User: The target is a DUF5629 domain-containing protein from Gammaproteobacteria: MTTQRYLLDELETADMLEIDGLHAWRFELNENLLDQADLAAEADQPFASEDWVLAVESLDGRTRREWRFSYNAVMEAEPQADGESWRLTTGEGAYQLRCLGAVSASGEDE

The starting binder is a nanobody, numbered sequentially along its chain: QVQLQESGGGLVQAGGSLRLSCAASGNIDSDNPMGWYRQAPGKEREFVAAISRRGTTAYADSVKGRFTISRDNAKNTVYLQMNSLKPEDTAVYYCASNGLEYWGQGTQVTVSS

This is the structural model for those sequences.
């Protein structure tokens, strides 16, 4: 078990997300891409992709907001000093993401 | 198919309290939270609070510390305890489930100054 924190691990157990302070009423992980990453890991091979791994949807008044983040962007996300949020950077900008209700594989707090 | 029934709205003086209930029936999606949205006259519907089946909560900044969301999983019922009410909390409050696919009819909350 690594002590490195990864956003993807929190996403796999999260109950709810916030993105830039907005409640995300829905999010989705790309299971096909995650399966490919798992296979690479079992073969002791690196894995990288610009295909989406995380899709997030929010409702802001009448405006539906949608974001898609690549595997690479999610894996490169930087944990923030508050211990709760992550900074994702893409070619379109930077985003702050919070995973609510996430639990580690051992059930330990982070 | 999911049906949501809200109750508990009404008229209250500023500083007062109300408790809203939302009884849910049908095929509730455990992967998505249940929650409350509100819409004041002339404004867009806005997020108030949400709670997951495991009890994880989220709140809009404008209600943190004053409102508390809770749920009774055995009854498939979600509650919103609203304390220290302000006139700006006046709105129709809607219960939502299954990733905002299902909505209740709404219950009016009016807070007089």
């Amino acid at each position: 078990m690594t002590t490195q924190r990864y956003l993807l691990d929190e996403l796999e157990t999260a109950d709810m997300l916030e993105i830039d302070g907005l409640h995300a009423w829905r999010f989705e992980l790309n299971e096909n891409l995650l399966d490919q990453a798992d296979l690479a890991a079992e073969a002791d091979q690196p894995f990288a992709s610009e295909d989406w791994v995380l899709a997030v949807e929010s409702l802001d008044g009448r405006t539906r907001r949608e974001w898609r983040f690549s595997y690479n962007a999610v894996m490169e996300a930087e944990p923030q000093a508050d211990g709760e949020s992550w900074r994702l950077t893409t070619g379109e900008g930077a985003y702050q993401l919070r995973c609510l209700g996430a639990v580690s594989a051992s059930g330990e707090d982070e | 198919q999911v049906q949501l029934q809200e109750s508990g709205g009404g008229l209250v003086q500023a500083g007062g309290s109300l408790r809203l209930s939302c009884a849910a029936s049908g095929n509730i999606d455990s992967d998505n939270p249940m929650g409350w949205y509100r819409q004041a006259p002339g404004k867009e519907r806005e997020f108030v609070a949400a709670i997951s089946r495991r009890g994880t909560t989220a709140y809009a900044d404008s209600v943190k510390g004053r409102f508390t969301i809770s749920r009774d999983n055995a009854k498939n019922t979600v509650y919103l305890q609203m304390n220290s009410l302000k006139p700006e909390d006046t709105a129709v409050y809607y219960c939502a489930s299954n990733g905002l696919e299902y909505w209740g009819q709404g219950t009016q909350v009016t807070v007089s100054s």

Advisor: All the structures and binding changes discussed here are computed from modelled interfaces rather than measured.

User: What happens when the binder takes R54G and T57L, both in CDR2?

Advisor: The pair is predicted to destabilize the complex. Binder R54 forms a salt bridge with target D15 and hydrogen bonds to the backbone of target T13 and G101, whereas glycine makes no lasting contact. Position 57 only grazes target M16 with either side chain. Losing the arginine is the likelier cause, though the substitutions are not tested separately. The starting design remains the current lead.

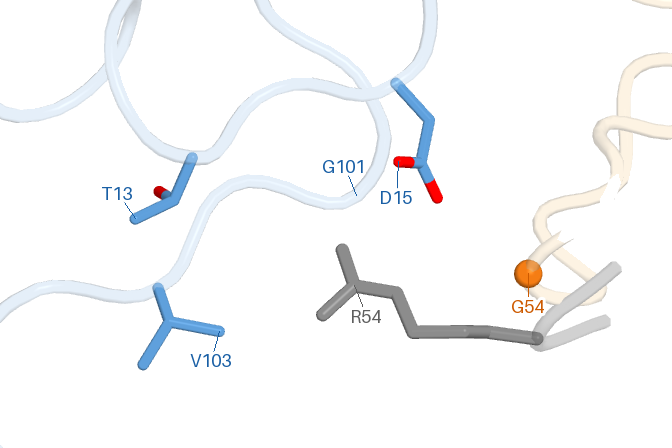
R54G near target T13, D15 and G101, with the old side chain in gray, the new residue in orange and the target in blue. These views use one predicted model apiece and draw its polar contacts as dashes; the text goes by what most predictions agree on, which may be fewer bonds.

User: What about G99D in CDR3?

Advisor: It is predicted to be neutral. Binder G99 scarcely reaches target W25, while aspartate lies against target R26 and forms a salt bridge with it. Elsewhere, binder A50 gains contact with W25, but binder A58 loses target M16. These changes may offset one another, and the substitution is not kept.

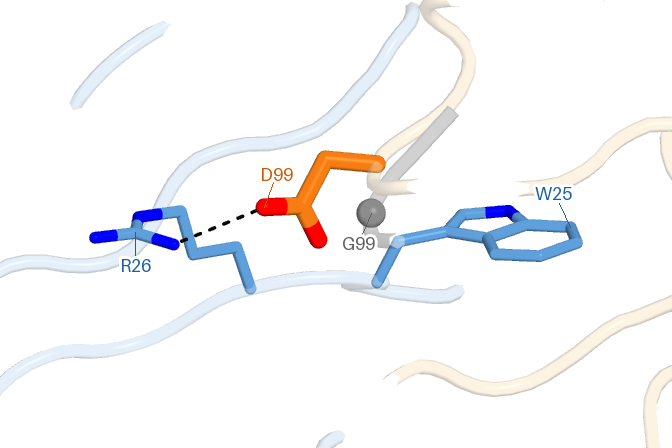
G99D with target W25 and R26.

User: How do A50Y and R54D in CDR2 fare together?

Advisor: They rank far worse, and no reliable binding pose emerges. In the current lead, binder A50 lightly touches target M16 and H23, and tyrosine may be too large for that space. Aspartate at 54 would also replace the salt bridge to target D15 with a pairing of like charges. Either could be responsible, and both are dropped.

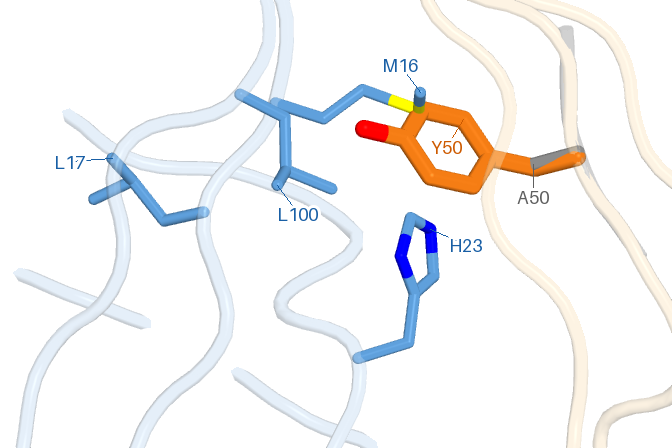
A50Y near target M16, L17 and H23, with the variant laid onto the earlier design's pose.

User: And P33M in CDR1 with A58L in CDR2?

Advisor: This step is computed to be highly unfavorable. Binder P33 and A58 both rest against target M16. Two larger hydrophobic side chains might crowd that methionine, but the variant's placement is too uncertain to show it. The current lead stands.

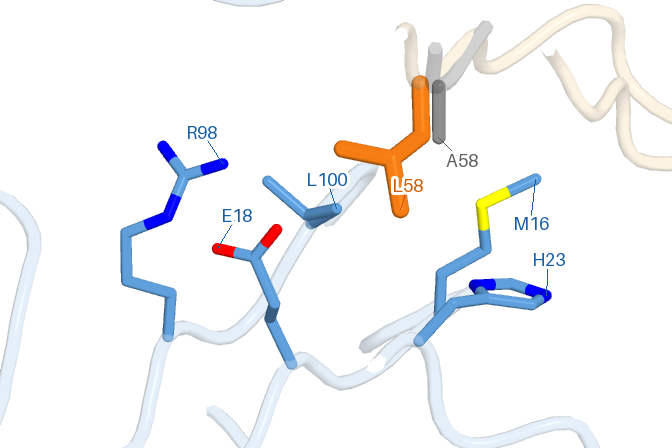
A58L near target M16, E18, H23 and L100.

User: What does A58D do by itself?

Advisor: It is predicted to stabilize the complex. Alanine contacts only target M16. Aspartate keeps that contact, extends to target E18 and L100, and hydrogen bonds to target H23. Its carboxylate sits near the similarly charged E18, so the hydrogen bond and broader packing presumably outweigh some repulsion. This design becomes the current lead.

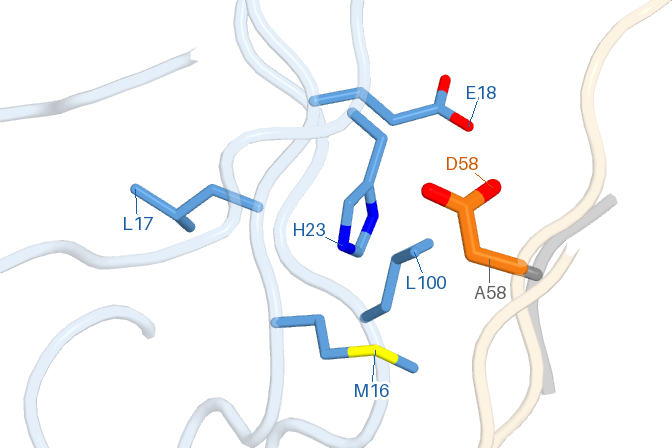
A58D among target M16, E18, H23 and L100.

User: What comes of adding A50F and T56S in CDR2?

Advisor: The combination is predicted to be strongly deleterious, with no dependable pose. In the current lead, binder T56 hydrogen bonds to target D15 and lies against D15, M16, L100 and G101. Serine retains the hydroxyl but lacks the methyl group, which could weaken that packing. Phenylalanine again puts a ring where binder A50 just brushes target M16 and H23. Their effects cannot be separated, and neither is retained.

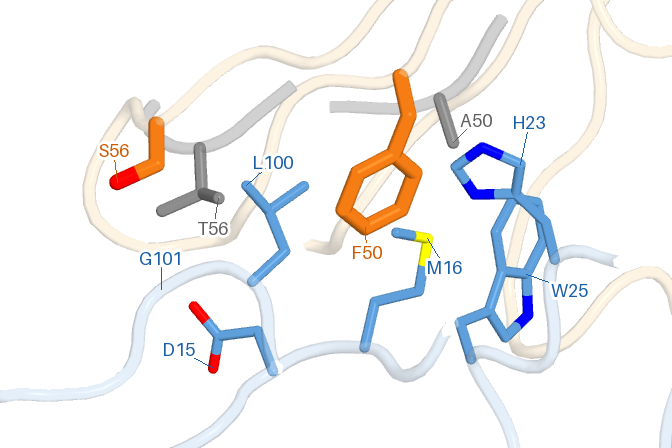
T56S and A50F near target D15, M16, H23 and L100.

User: How does the design respond to S52I and R54Y in CDR2?

Advisor: It ranks much worse and cannot be placed on the target with confidence. Binder S52 sits against target D15 and hydrogen bonds to it, while R54 supplies the salt bridge. Isoleucine has no hydroxyl and tyrosine no positive charge, so D15 probably loses two well-matched partners at once. The current lead is unchanged.

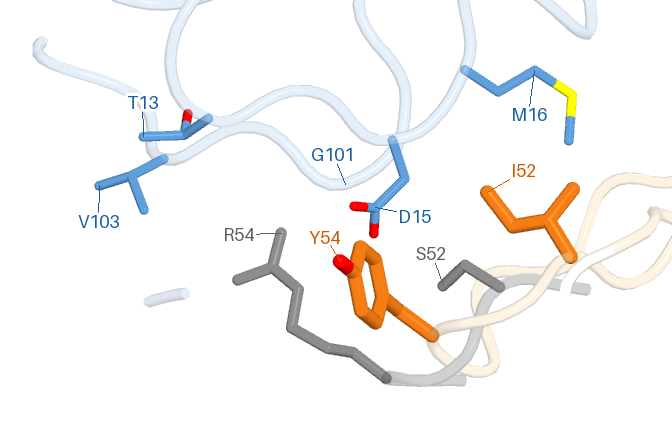
S52I and R54Y near target T13, D15, M16 and G101.

User: What about D31N and P33N in CDR1?

Advisor: Together they are predicted to be beneficial. Binder position 31 has no persistent target contact before or after. At 33, proline's packing on target M16 gives way to a hydrogen bond between asparagine and the backbone of target D15. That bond is a plausible source of the gain, although removing a negative charge at 31 could also help against this acidic target. Both join D58 in the current lead.

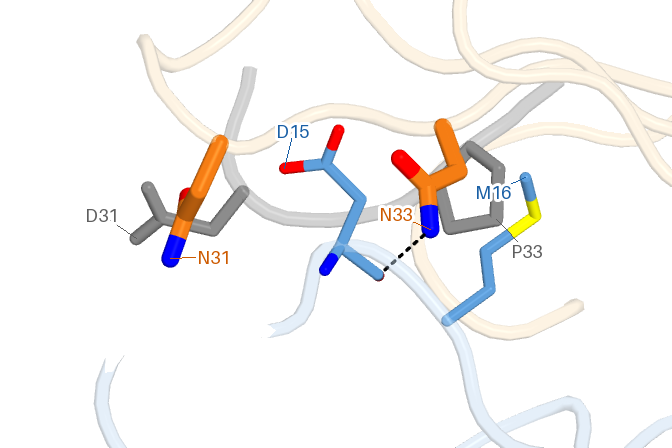
P33N and D31N with target D15 and M16.

User: What is the effect of L100Y in the binder's CDR3?

Advisor: It ranks about the same. The binder's leucine packs against target W25 and L59, whereas tyrosine only skims target R26. The contacts do not explain why losing that packing costs nothing apparent. The current lead keeps leucine.

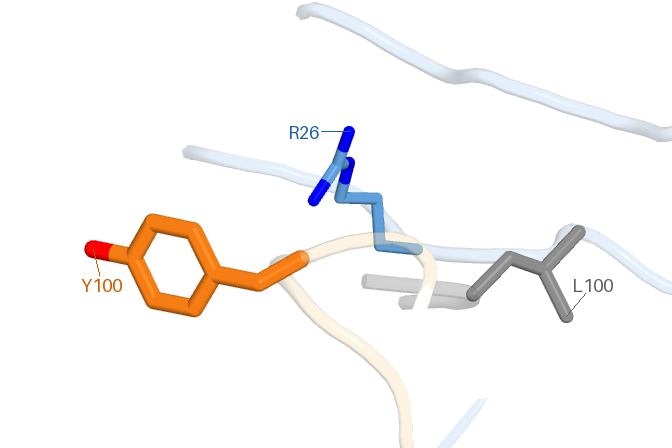
L100Y near target R26, with the old binder laid onto the new pose.

User: And S52R in CDR2?

Advisor: It is predicted to destabilize the complex severely, leaving no trustworthy pose. Arginine could in principle pair with target D15, but binder S52 already hydrogen bonds to that residue at close range. The site probably needs a short side chain more than another positive charge. Serine stays.

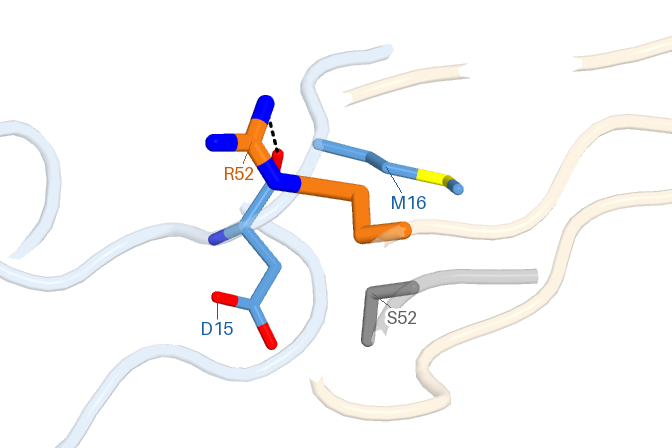
S52R near target D15 and M16.

User: How do T56I in CDR2 and E101D in CDR3 turn out?

Advisor: They are computed to be favorable. Isoleucine gives up threonine's hydrogen bond to target D15 but still packs against target D15, M16, L100 and G101, a partly hydrophobic patch that may suit it. Binder E101 has no stable contact, while the shorter aspartate forms a salt bridge with target R26. Framework residue W103 of the binder also comes to rest on target W25. Either substitution could account for the gain, and both enter the current lead.

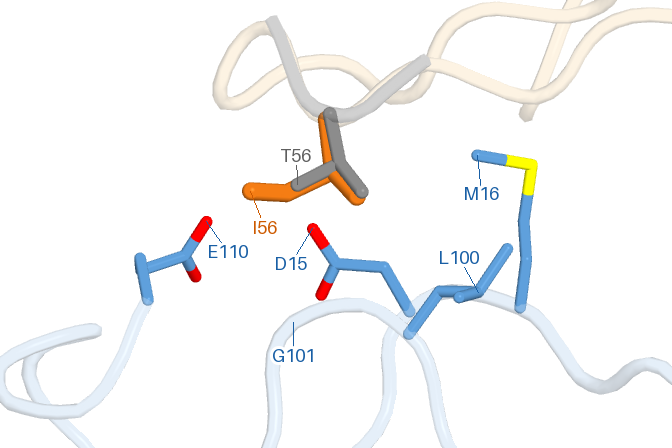
T56I among target D15, M16, L100 and G101.

User: What happens with R54Y and T57V in CDR2?

Advisor: This variant ranks worse. Binder R54 provides a salt bridge to target D15 and a hydrogen bond to the backbone of target G101, but tyrosine merely brushes D15. Position 57 stays in marginal contact with target M16 and L100. As in the first step, the lost arginine contacts seem the likelier explanation. Neither substitution is carried forward.

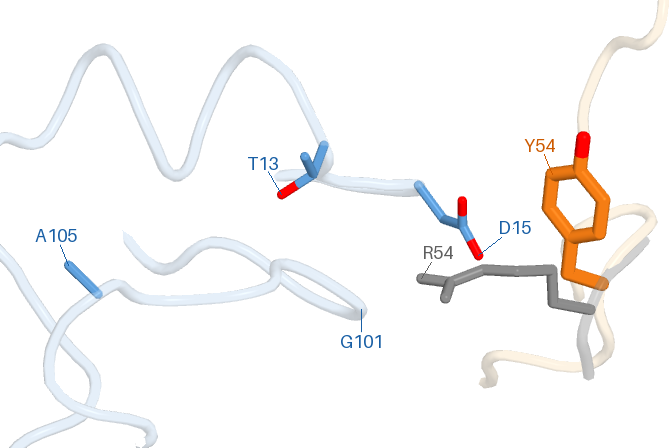
R54Y near target T13, D15 and G101.

User: What about S30R and N32D in CDR1?

Advisor: The pair is predicted to be deleterious. Neither binder position makes a sustained target contact in either design, so the contacts offer no explanation. An indirect effect on the loop carrying N33 is possible, but only a guess. The current lead holds.

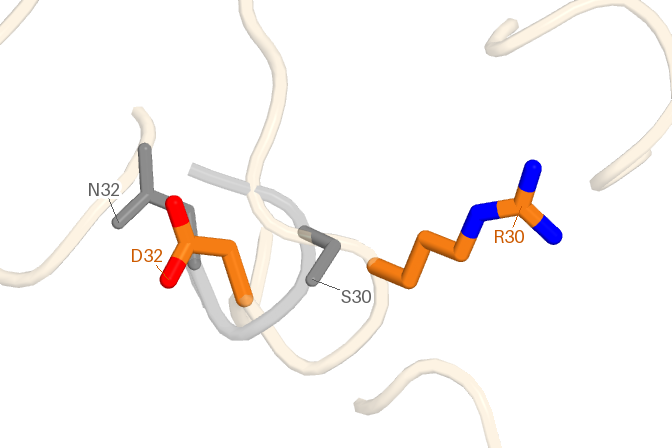
S30R and N32D, with no target residue close enough to be drawn.

User: How do I51R and S52N in CDR2 compare with the current lead?

Advisor: They rank far worse. Position 51 hardly touches target M16 either way, but asparagine at 52 packs on M16 and lacks serine's hydrogen bond to target D15. Binder N33 and R54 lose their hydrogen bonds to the target backbone, and binder D58 loses M16. Binder K64 also ends up near the positively charged target R98. Such widespread changes suggest that the interface shifts, and both substitutions are discarded.

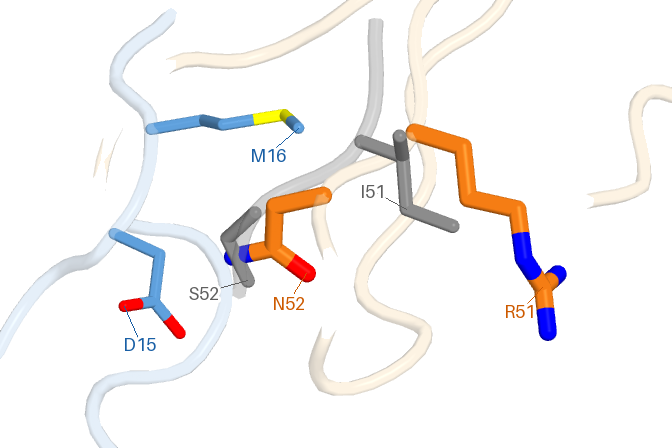
S52N and I51R near target D15 and M16.

User: And G99K with D101Q in CDR3?

Advisor: That step is computed to be unfavorable. Binder G99 lightly touches target W25 and R26, and D101 forms the salt bridge to R26. Neither replacement holds a target contact, and binder D58 slips off target M16. Removing an acid and adding a base probably makes the loop a poorer match for R26. The current lead is retained.

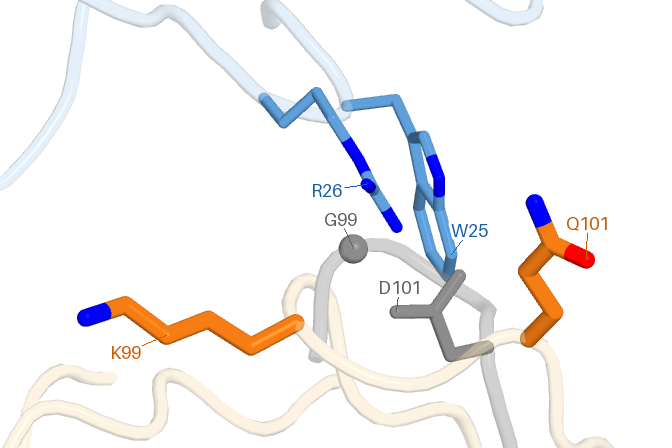
D101Q and G99K near target W25 and R26.

User: What do N33P in CDR1 and I56T in CDR2 do?

Advisor: Restoring these two starting residues is predicted to destabilize the complex greatly. Proline packs on target M16 and W25 but cannot donate asparagine's hydrogen bond to the D15 backbone. Threonine covers the same target residues as isoleucine and regains its hydrogen bond to D15. Binder R54 also recovers its bond to the backbone of target T13, while binder W103 loses target W25.

The contacts alone do not explain so large a drop. Since binder N31 and D101 are still present, the result suggests that N33, I56 or both contribute substantially, and they stay in the current lead.

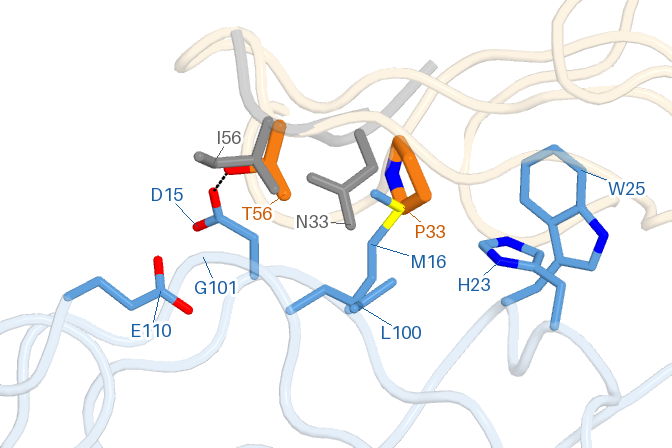
I56T and N33P near target D15, M16, W25 and L100.

User: What is the outcome of T57W and D58Y in CDR2?

Advisor: They are predicted to be highly deleterious, and the pose becomes uncertain. In the current lead, binder T57 has only faint contact with target M16 and L100, while D58 packs on M16, E18 and L100 and hydrogen bonds to H23. Tyrosine would remove the like-charge pairing with E18, but two neighboring aromatic side chains may be too bulky and could disrupt the H23 bond. Neither is adopted.

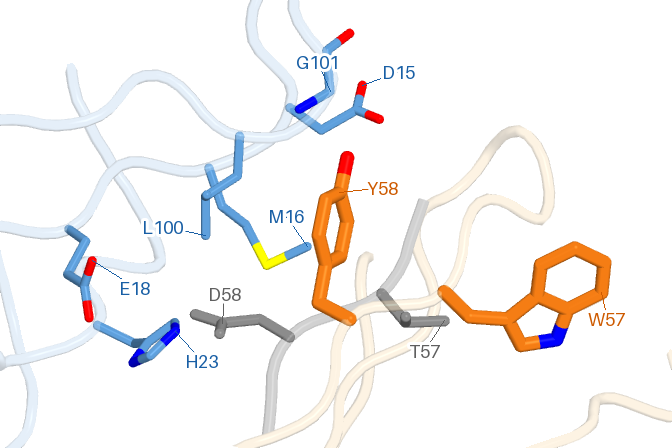
D58Y and T57W near target M16, E18, H23 and L100.

User: Which design comes out best overall?

Advisor: The one carrying D31N, P33N, T56I, A58D and E101D ranks far better than the start, and its interface is predicted with confidence.

Its sequence is: QVQLQESGGGLVQAGGSLRLSCAASGNIDSNNNMGWYRQAPGKEREFVAAISRRGITDYADSVKGRFTISRDNAKNTVYLQMNSLKPEDTAVYYCASNGLDYWGQGTQVTVSS

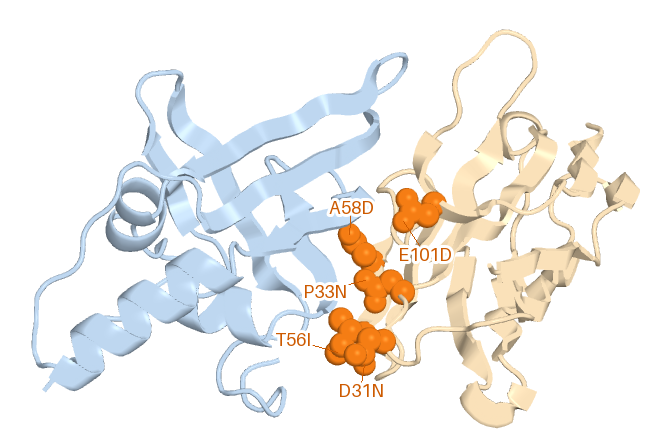
The final complex, with the target in pale blue, the binder in pale orange and side chains that differ from the start as orange spheres.

User: What does this target want from a binder?

Advisor: The predictions favor a cluster of polar partners around target D15: a small hydrogen-bonding serine at binder position 52, a positively charged arginine at 54, and asparagine at 33 to reach the backbone. Beside them, hydrophobic I56 covers target M16 and L100, and the short acidic D58 hydrogen bonds to target H23. Of the retained substitutions, only A58D shows its predicted benefit in isolation.

At target R26, the best design places an acid, binder D101, although a salt bridge from position 99 brings no net predicted gain. The binder's framework completes the interface, with Y37 on target W25 and L59, W103 on W25, F47 on H23, and E44 against G61 and R62.

The predictions argue most directly against arginine at binder position 52. On the evidence of paired substitutions, they also disfavor other replacements for S52, losing R54, aromatic rings at 50, bulky side chains at 58, restoring P33 and T56 together, and making CDR3 more positive near target R26.